A nanobody against the nitrous oxide reductase accessory protein NosL

The starting design was a 119-residue nanobody that lay against Campylobacterota NosL using its CDR3, part of CDR1 and one framework face. Every statement about binding here rests on computed structures and outcomes rather than experiments. Residues are numbered sequentially along each chain, not by an antibody scheme.

Target: MQKKLLISLTLASIMLIGCANNDTKPTTKKFERFQTVAIEKTTMLQSGKDKYSCPECGMKLPMFYKTNHSATSNGKVKQYCSIHCLVEDKSIKKSNIKDMKVVAIDSLKFISVKDAIYVVGSEKKGTMSGLSKYAFEGRMSARRFVKEHQGRVMSFDEAYEYALKDFAH

Starting design: QVQLVESGGGLVQPGGSLRLSCAASGSISSVDLMGWYRQAPGEQRESVASMTDGGETIYADSVKGRFTISRDNAKNTVALQMNSLKPEDTAVYYCHASIETPRFYGGYWGQGTQVTVSS

Structure prediction before any mutation:
Amino acid sequence: MQKKLLISLTLASIMLIGCANNDTKPTTKKFERFQTVAIEKTTMLQSGKDKYSCPECGMKLPMFYKTNHSATSNGKVKQYCSIHCLVEDKSIKKSNIKDMKVVAIDSLKFISVKDAIYVVGSEKKGTMSGLSKYAFEGRMSARRFVKEHQGRVMSFDEAYEYALKDFAH
Amino acid sequence: QVQLVESGGGLVQPGGSLRLSCAASGSISSVDLMGWYRQAPGEQRESVASMTDGGETIYADSVKGRFTISRDNAKNTVALQMNSLKPEDTAVYYCHASIETPRFYGGYWGQGTQVTVSS
């Protein structure tokens, strides 16, 4: 028996089986997005007014934190909502990219992409791409994720090649 | 294929008001966040206001108390009521949405609409 976890900004966990004459039913929020992390548990590497926004696609970084990447792009630190926008900056716009990092979802820390273990193609939806890509610091955590959500373990270089296909058409 | 279509820009005198609106259409499972960005010449694009599907709002400090964001979730529309406009509000305003499609989460931009505040 699976229990659904319902997380909302306005909790409807106590469904008011209320009197019809007095009730306004609580607002039921959709399931919280898997990728979202509370701001206080995130690391924001950009500064200024738009530190919370992906510079390529405008998506809010805490909402998609579990796919966040970072790099020094043409001398400026950027934080991306996903590998898709990193690939756009590096391979499509041809920016000079250094120091690539990714959020490891088992630790919520930025780690070098070279140390990351990617799970590609899990049933958890991706960010900006129909083929999901989630990164792990620990090999056992990645294996557990594959058991629970499917996908294949691969390196950053392999995940990057799949992300390039987002731009093939 | 998701499209955002904006309207409502124009020329107004300082202290005046404008209302921007934007509608999202296409392959949409849900619209998680809708909002507005703006970009003045020579400046970086900046977030102005955004609202989640649950009604939570975030405003830039420079527009708090003057601008009001609202959404109609049934029509996938967002509006920005801009009161007490200042010359510093002159910019191209872009609708932005974070949208869950059947296959993934994507970010989308409108075409932009010019707002000019001058005497």

In CDR3, Phe104 and Tyr105 covered the target's Lys125–Gly130 loop, Glu100 paired with target Lys125, and His96 met the target's Cys57–Met59 stretch. In CDR1, Asp32 formed a salt bridge with target Arg33, and Leu33 rested on target Lys60 and Met63. Each candidate was compared with its parent, the best design up to that point.

1. With Asp53Trp + His96Tyr in place, the binder plausibly bound much worse, by prediction. Trp53 in CDR2 gained packing on target Phe31. Tyr96 still touched target Gly58 and Met59, but its hydrogen bond went to the Met59 backbone, where histidine's had gone to Cys57. The pose shifted, perhaps to accommodate the larger rings.

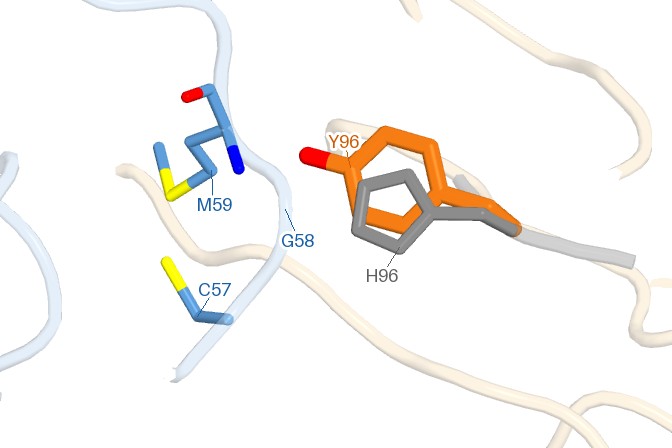
His96Tyr beside target Cys57, Gly58 and Met59, with the old side chain gray, the new one orange and target residues blue. Throughout, dashed lines are the polar contacts of just the one model drawn; the text follows the consensus of the predictions, so the two can differ.

2. The modelled interaction benefited from Ser30Gln + Thr101Tyr, and this candidate became the parent. Position 30 in CDR1 had no steady contact either way, and position 101 kept its backbone hydrogen bond to target Lys125. The pose moved, letting framework Gln44 bond to the backbone of target Ser47 and Lys49, and Arg45 pair with target Asp50. Those distant contacts may explain the gain.

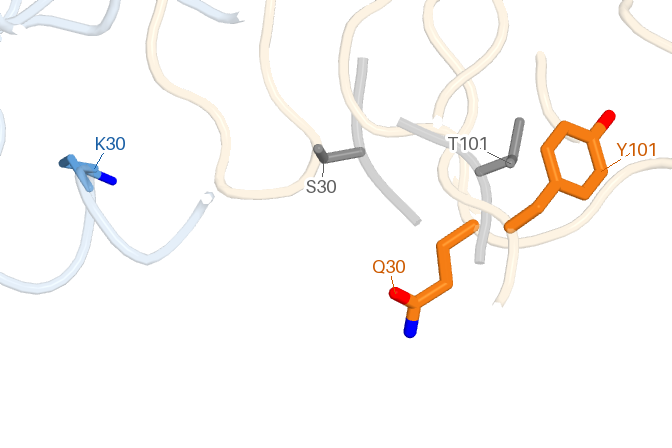
Thr101Tyr and Ser30Gln, with target Lys30.

3. Predicted binding with Glu100Asp + Tyr101Asn worsened. Both positions kept their bonds to target Lys125, but binder Ser47 lost its hydrogen bond to target Lys60, and His96 lost one to target Gly58. The shorter aspartate may have preserved its salt bridge at a cost elsewhere.

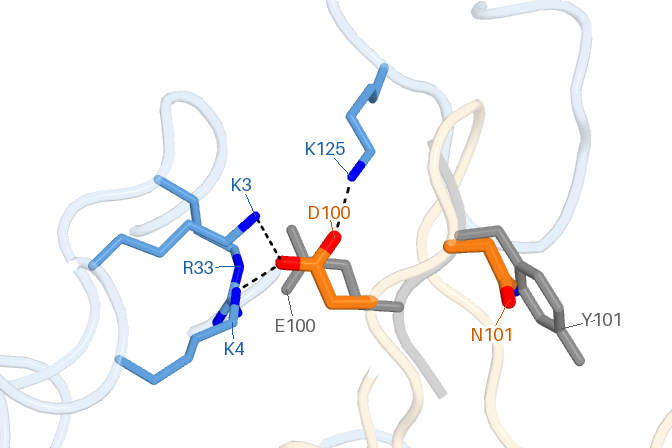
Glu100Asp and Tyr101Asn, with target Lys3, Lys4, Arg33 and Lys125.

4. With Ser50Thr + His96Asn + Glu100Leu, the binder was expected to bind far less well. Thr50 in CDR2 only grazed the target, as serine had. Asn96 lost histidine's hold on target Cys57 and Gly58, while Leu100 traded the Lys125 salt bridge for packing on target Met59 and Phe64. The pose shifted, suggesting that hydrophobic contact could not replace these polar anchors.

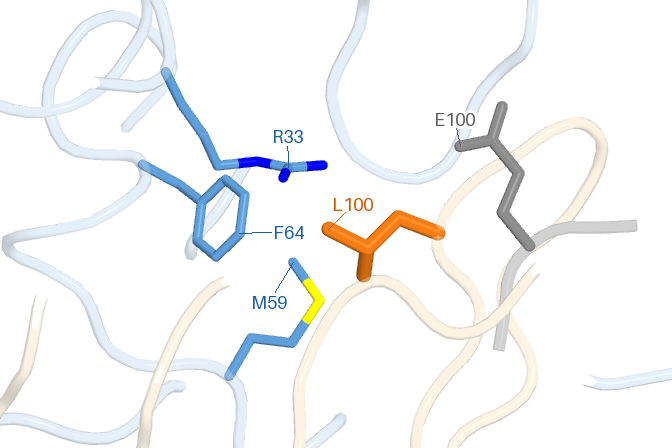
Glu100Leu near target Arg33, Met59 and Phe64, with the old binder laid onto the new pose.

5. The computed interaction suffered heavily with Glu100Trp + Phe104Asn. Trp100 lay against target Phe31 and Lys125 but could not form a salt bridge. The small, polar Asn104 no longer reached target Met128, and the pose changed. Either loss could have mattered.

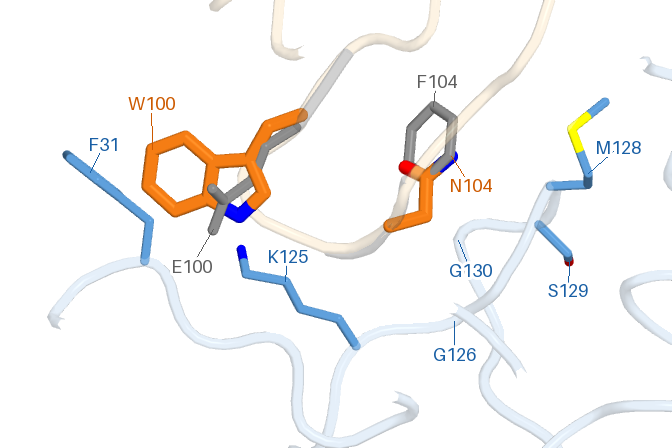
Phe104Asn and Glu100Trp, with target Phe31, Lys125 and Met128–Gly130.

6. Predicted binding improved with Gln30Arg + Asp32Pro + Gly106Ala, and all three were carried forward. Arg30 made no steady contact, Pro32 packed against target Arg33 in place of the salt bridge, and Ala106 only brushed target Met59 and Met128. The contacts did not explain the gain, though proline and alanine restrict the backbone and may have steadied CDR1 and CDR3.

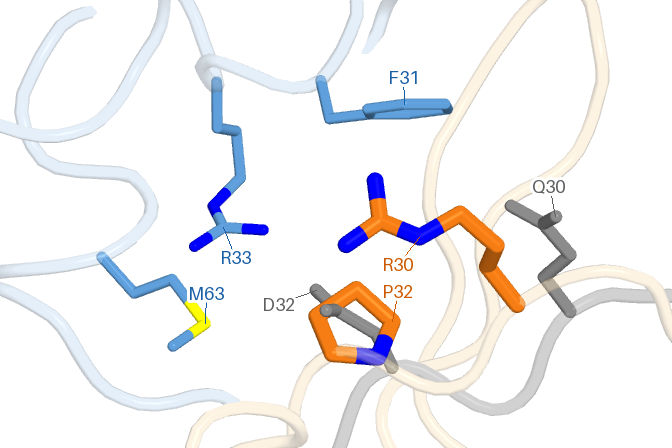
Asp32Pro and Gln30Arg, with target Phe31, Arg33 and Met63.

7. With Phe104Arg + Gly107Leu, the model suggested weaker binding. Arg104 kept contact with target Ser129 and Gly130 but let go of Gly126 and Met128. Leu107 gained packing on target Met59, while His96 lost its bond to target Cys57. A flat ring may cover this glycine-containing loop better than a flexible, charged chain.

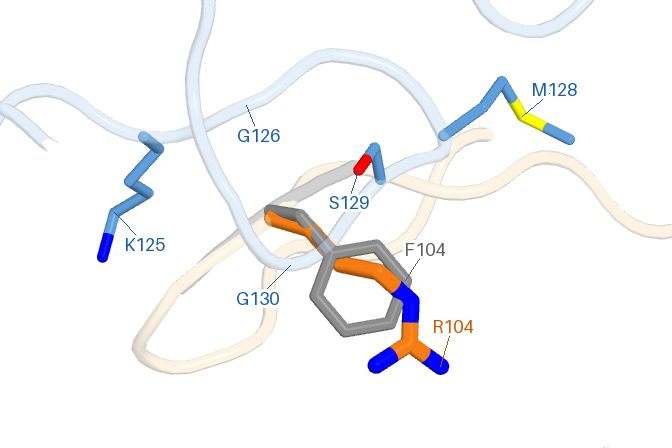
Phe104Arg beside target Lys125, Gly126 and Met128–Gly130.

8. The modelled interaction benefited from Ile58Glu + Arg103Tyr, which gave the next parent. Position 58 in CDR2 had no steady contact before or after, and position 103 kept its backbone hydrogen bond to target Gly126. Glu100 gained packing on target Lys125. Removing positive charge near that lysine may have helped, but neither substitution was tested alone.

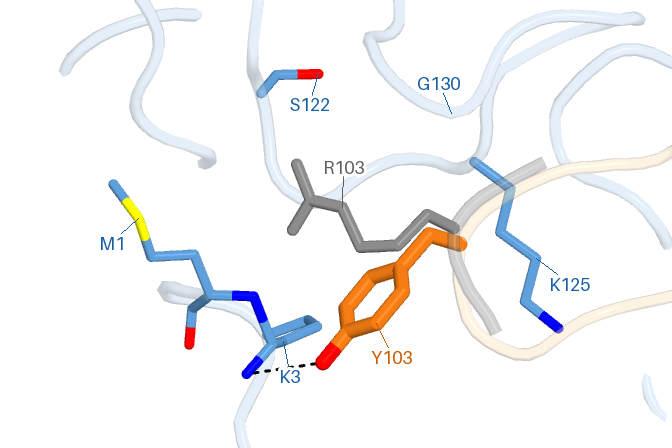
Arg103Tyr, with target Ser122, Lys125 and Gly130.

9. Computed binding worsened with Tyr101Asn + Tyr105Val. Position 101 again kept its backbone bond. Tyr105 had packed against target Arg33, Gln35, Phe64 and Lys125, whereas valine reached only Phe64, though its backbone bonds to target Gly126 and Met128 survived. Binder Phe104 also lost target Met128. Valine was probably too small for this space.

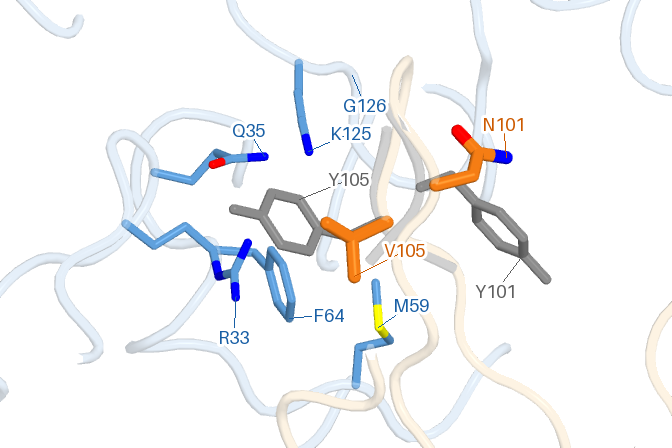
Tyr105Val and Tyr101Asn, with target Arg33, Gln35, Phe64 and Lys125.

10. With Phe104Glu + Tyr105Lys in place, the binder was predicted to bind far worse. The model could not place it with confidence, so no new contacts could be read. Replacing both rings with charged chains presumably removed much of CDR3's packing surface.

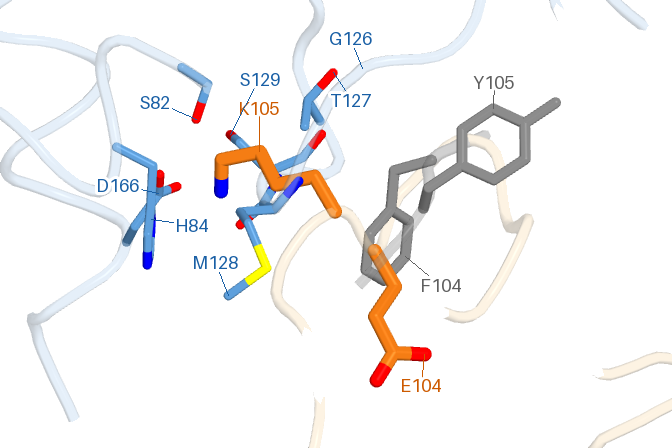
Tyr105Lys and Phe104Glu near target Gly126–Ser129, with the variant laid onto the earlier design's pose.

11. The predicted interaction suffered badly with Leu33Trp + Glu100Val. Trp33 kept target Lys60 but lost Met63, so extra bulk bought no extra packing. Val100 gave up the salt bridge and hardly reached target Lys125. This again suggested a need for glutamate, although the tryptophan could have shared the blame.

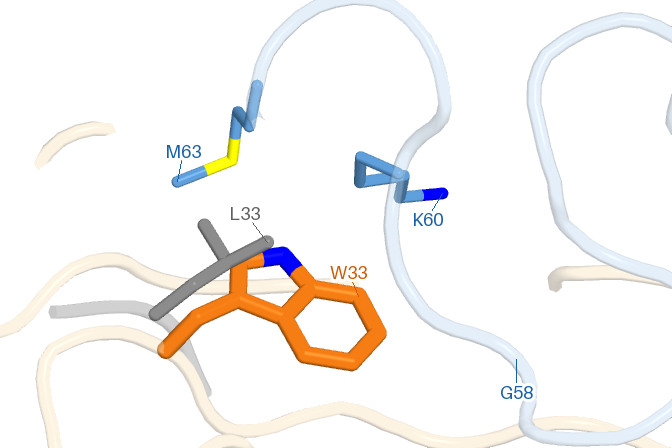
Leu33Trp beside target Gly58, Lys60 and Met63.

12. Expected binding worsened with Arg30Trp + Tyr105Leu. Trp30 only skimmed target Phe31, as arginine had. Leu105 held target Phe64 and Lys125 but lost Arg33 and Gln35, and binder Ser98 and Phe104 each lost a packing contact. Hydrophobicity apparently could not substitute for tyrosine's reach.

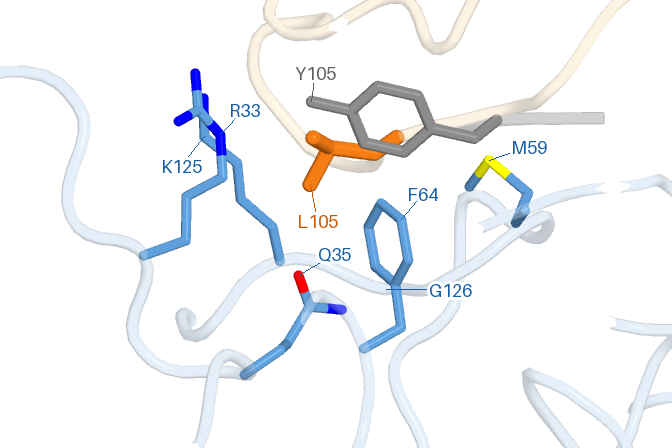
Tyr105Leu, with target Arg33, Gln35, Phe64 and Lys125.

13. With Tyr101Leu + Pro102Arg, the binder was predicted to bind about the same, and the parent stayed. Leu101 retained the backbone hydrogen bond to target Lys125, and Arg102 added another where proline had made only glancing contact. Bonding through the main chain may explain why this part of CDR3 tolerated such different side chains.

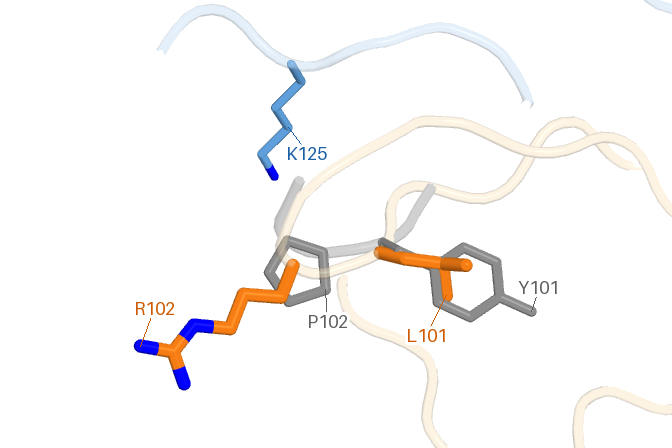
Tyr101Leu and Pro102Arg beside target Lys125.

14. The computed interaction suffered with Tyr103Gln + Tyr105Gln. Both positions kept their backbone bonds. Gln105 made a hydrogen bond to target Gln35 and still touched Phe64 and Lys125, but lost Arg33, while binder Leu33 and Gln44 also shed contacts. The new polar bond seemingly did not make up for the missing rings.

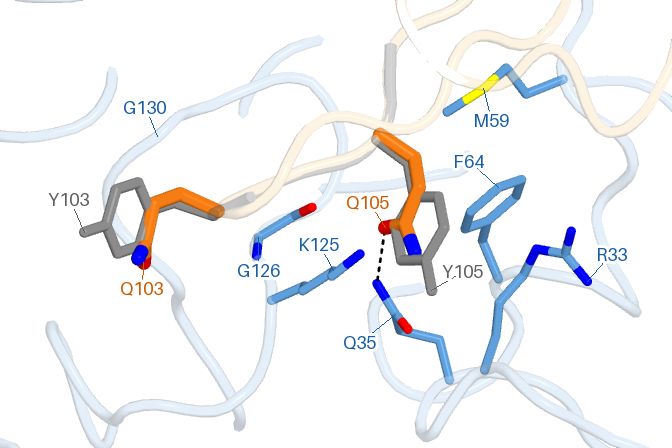
Tyr105Gln and Tyr103Gln, with target Arg33, Gln35, Phe64, Lys125 and Gly126.

15. Modelled binding worsened with Arg30Met + Pro32Tyr. Met30 had no steady contact. Tyr32 spread over target Phe31, Arg33, Met63 and Phe64, where proline had packed only on Arg33. However, binder Gln44, Ser98 and Glu100 lost packing on target Gly48, Phe64 and Lys125, respectively, so the larger ring may have disturbed the wider fit.

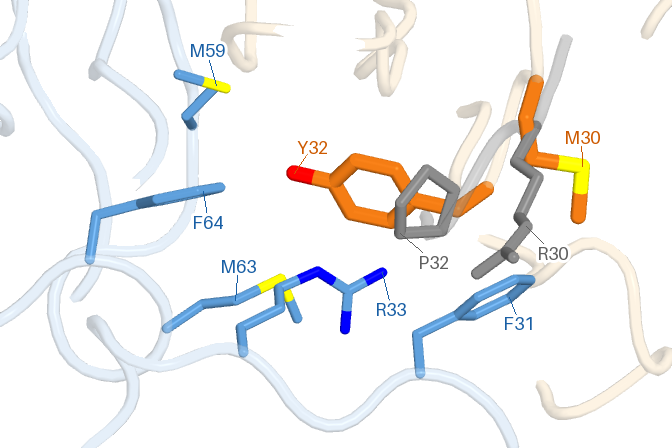
Pro32Tyr and Arg30Met, with target Phe31, Arg33, Met63 and Phe64.

The best design was candidate 8, carrying Ser30Arg + Asp32Pro + Ile58Glu + Thr101Tyr + Arg103Tyr + Gly106Ala. It was predicted to bind far better than the start, with a confidently modelled interface.

Final design: QVQLVESGGGLVQPGGSLRLSCAASGSISRVPLMGWYRQAPGEQRESVASMTDGGETEYADSVKGRFTISRDNAKNTVALQMNSLKPEDTAVYYCHASIEYPYFYAGYWGQGTQVTVSS

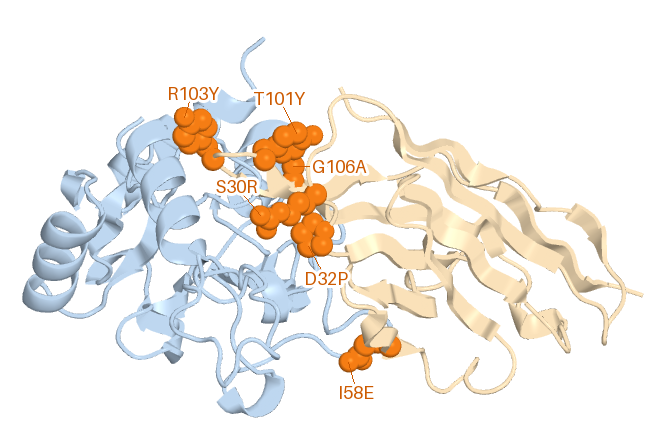
The final complex, with the target pale blue, the binder pale orange and side chains that differ from the start as orange spheres.

The predictions favored a CDR3 with Phe104 over the target's Gly126–Gly130 loop and Tyr105 spanning target Arg33, Gln35, Phe64 and Lys125. They also favored glutamate at 100 to pair with target Lys125, and histidine at 96 to meet the target's Cys57 backbone. Every candidate that replaced one of these four fared worse, though always alongside other substitutions. Positions 101 to 103 bonded through their backbones, and 101 and 102 allowed some variety, although both candidates with Asn101 lost ground.

Outside CDR3, the favored design kept compact Pro32 and Leu33 against target Arg33, Lys60 and Met63. Its polar framework residues, Tyr37 and Glu43 through Ser47, met the target between Ser47 and Lys60. On these predictions, the things to avoid are bulky rings at 32 or 33, a hydrophobic residue at 100, and small or charged replacements for the rings at 104 and 105.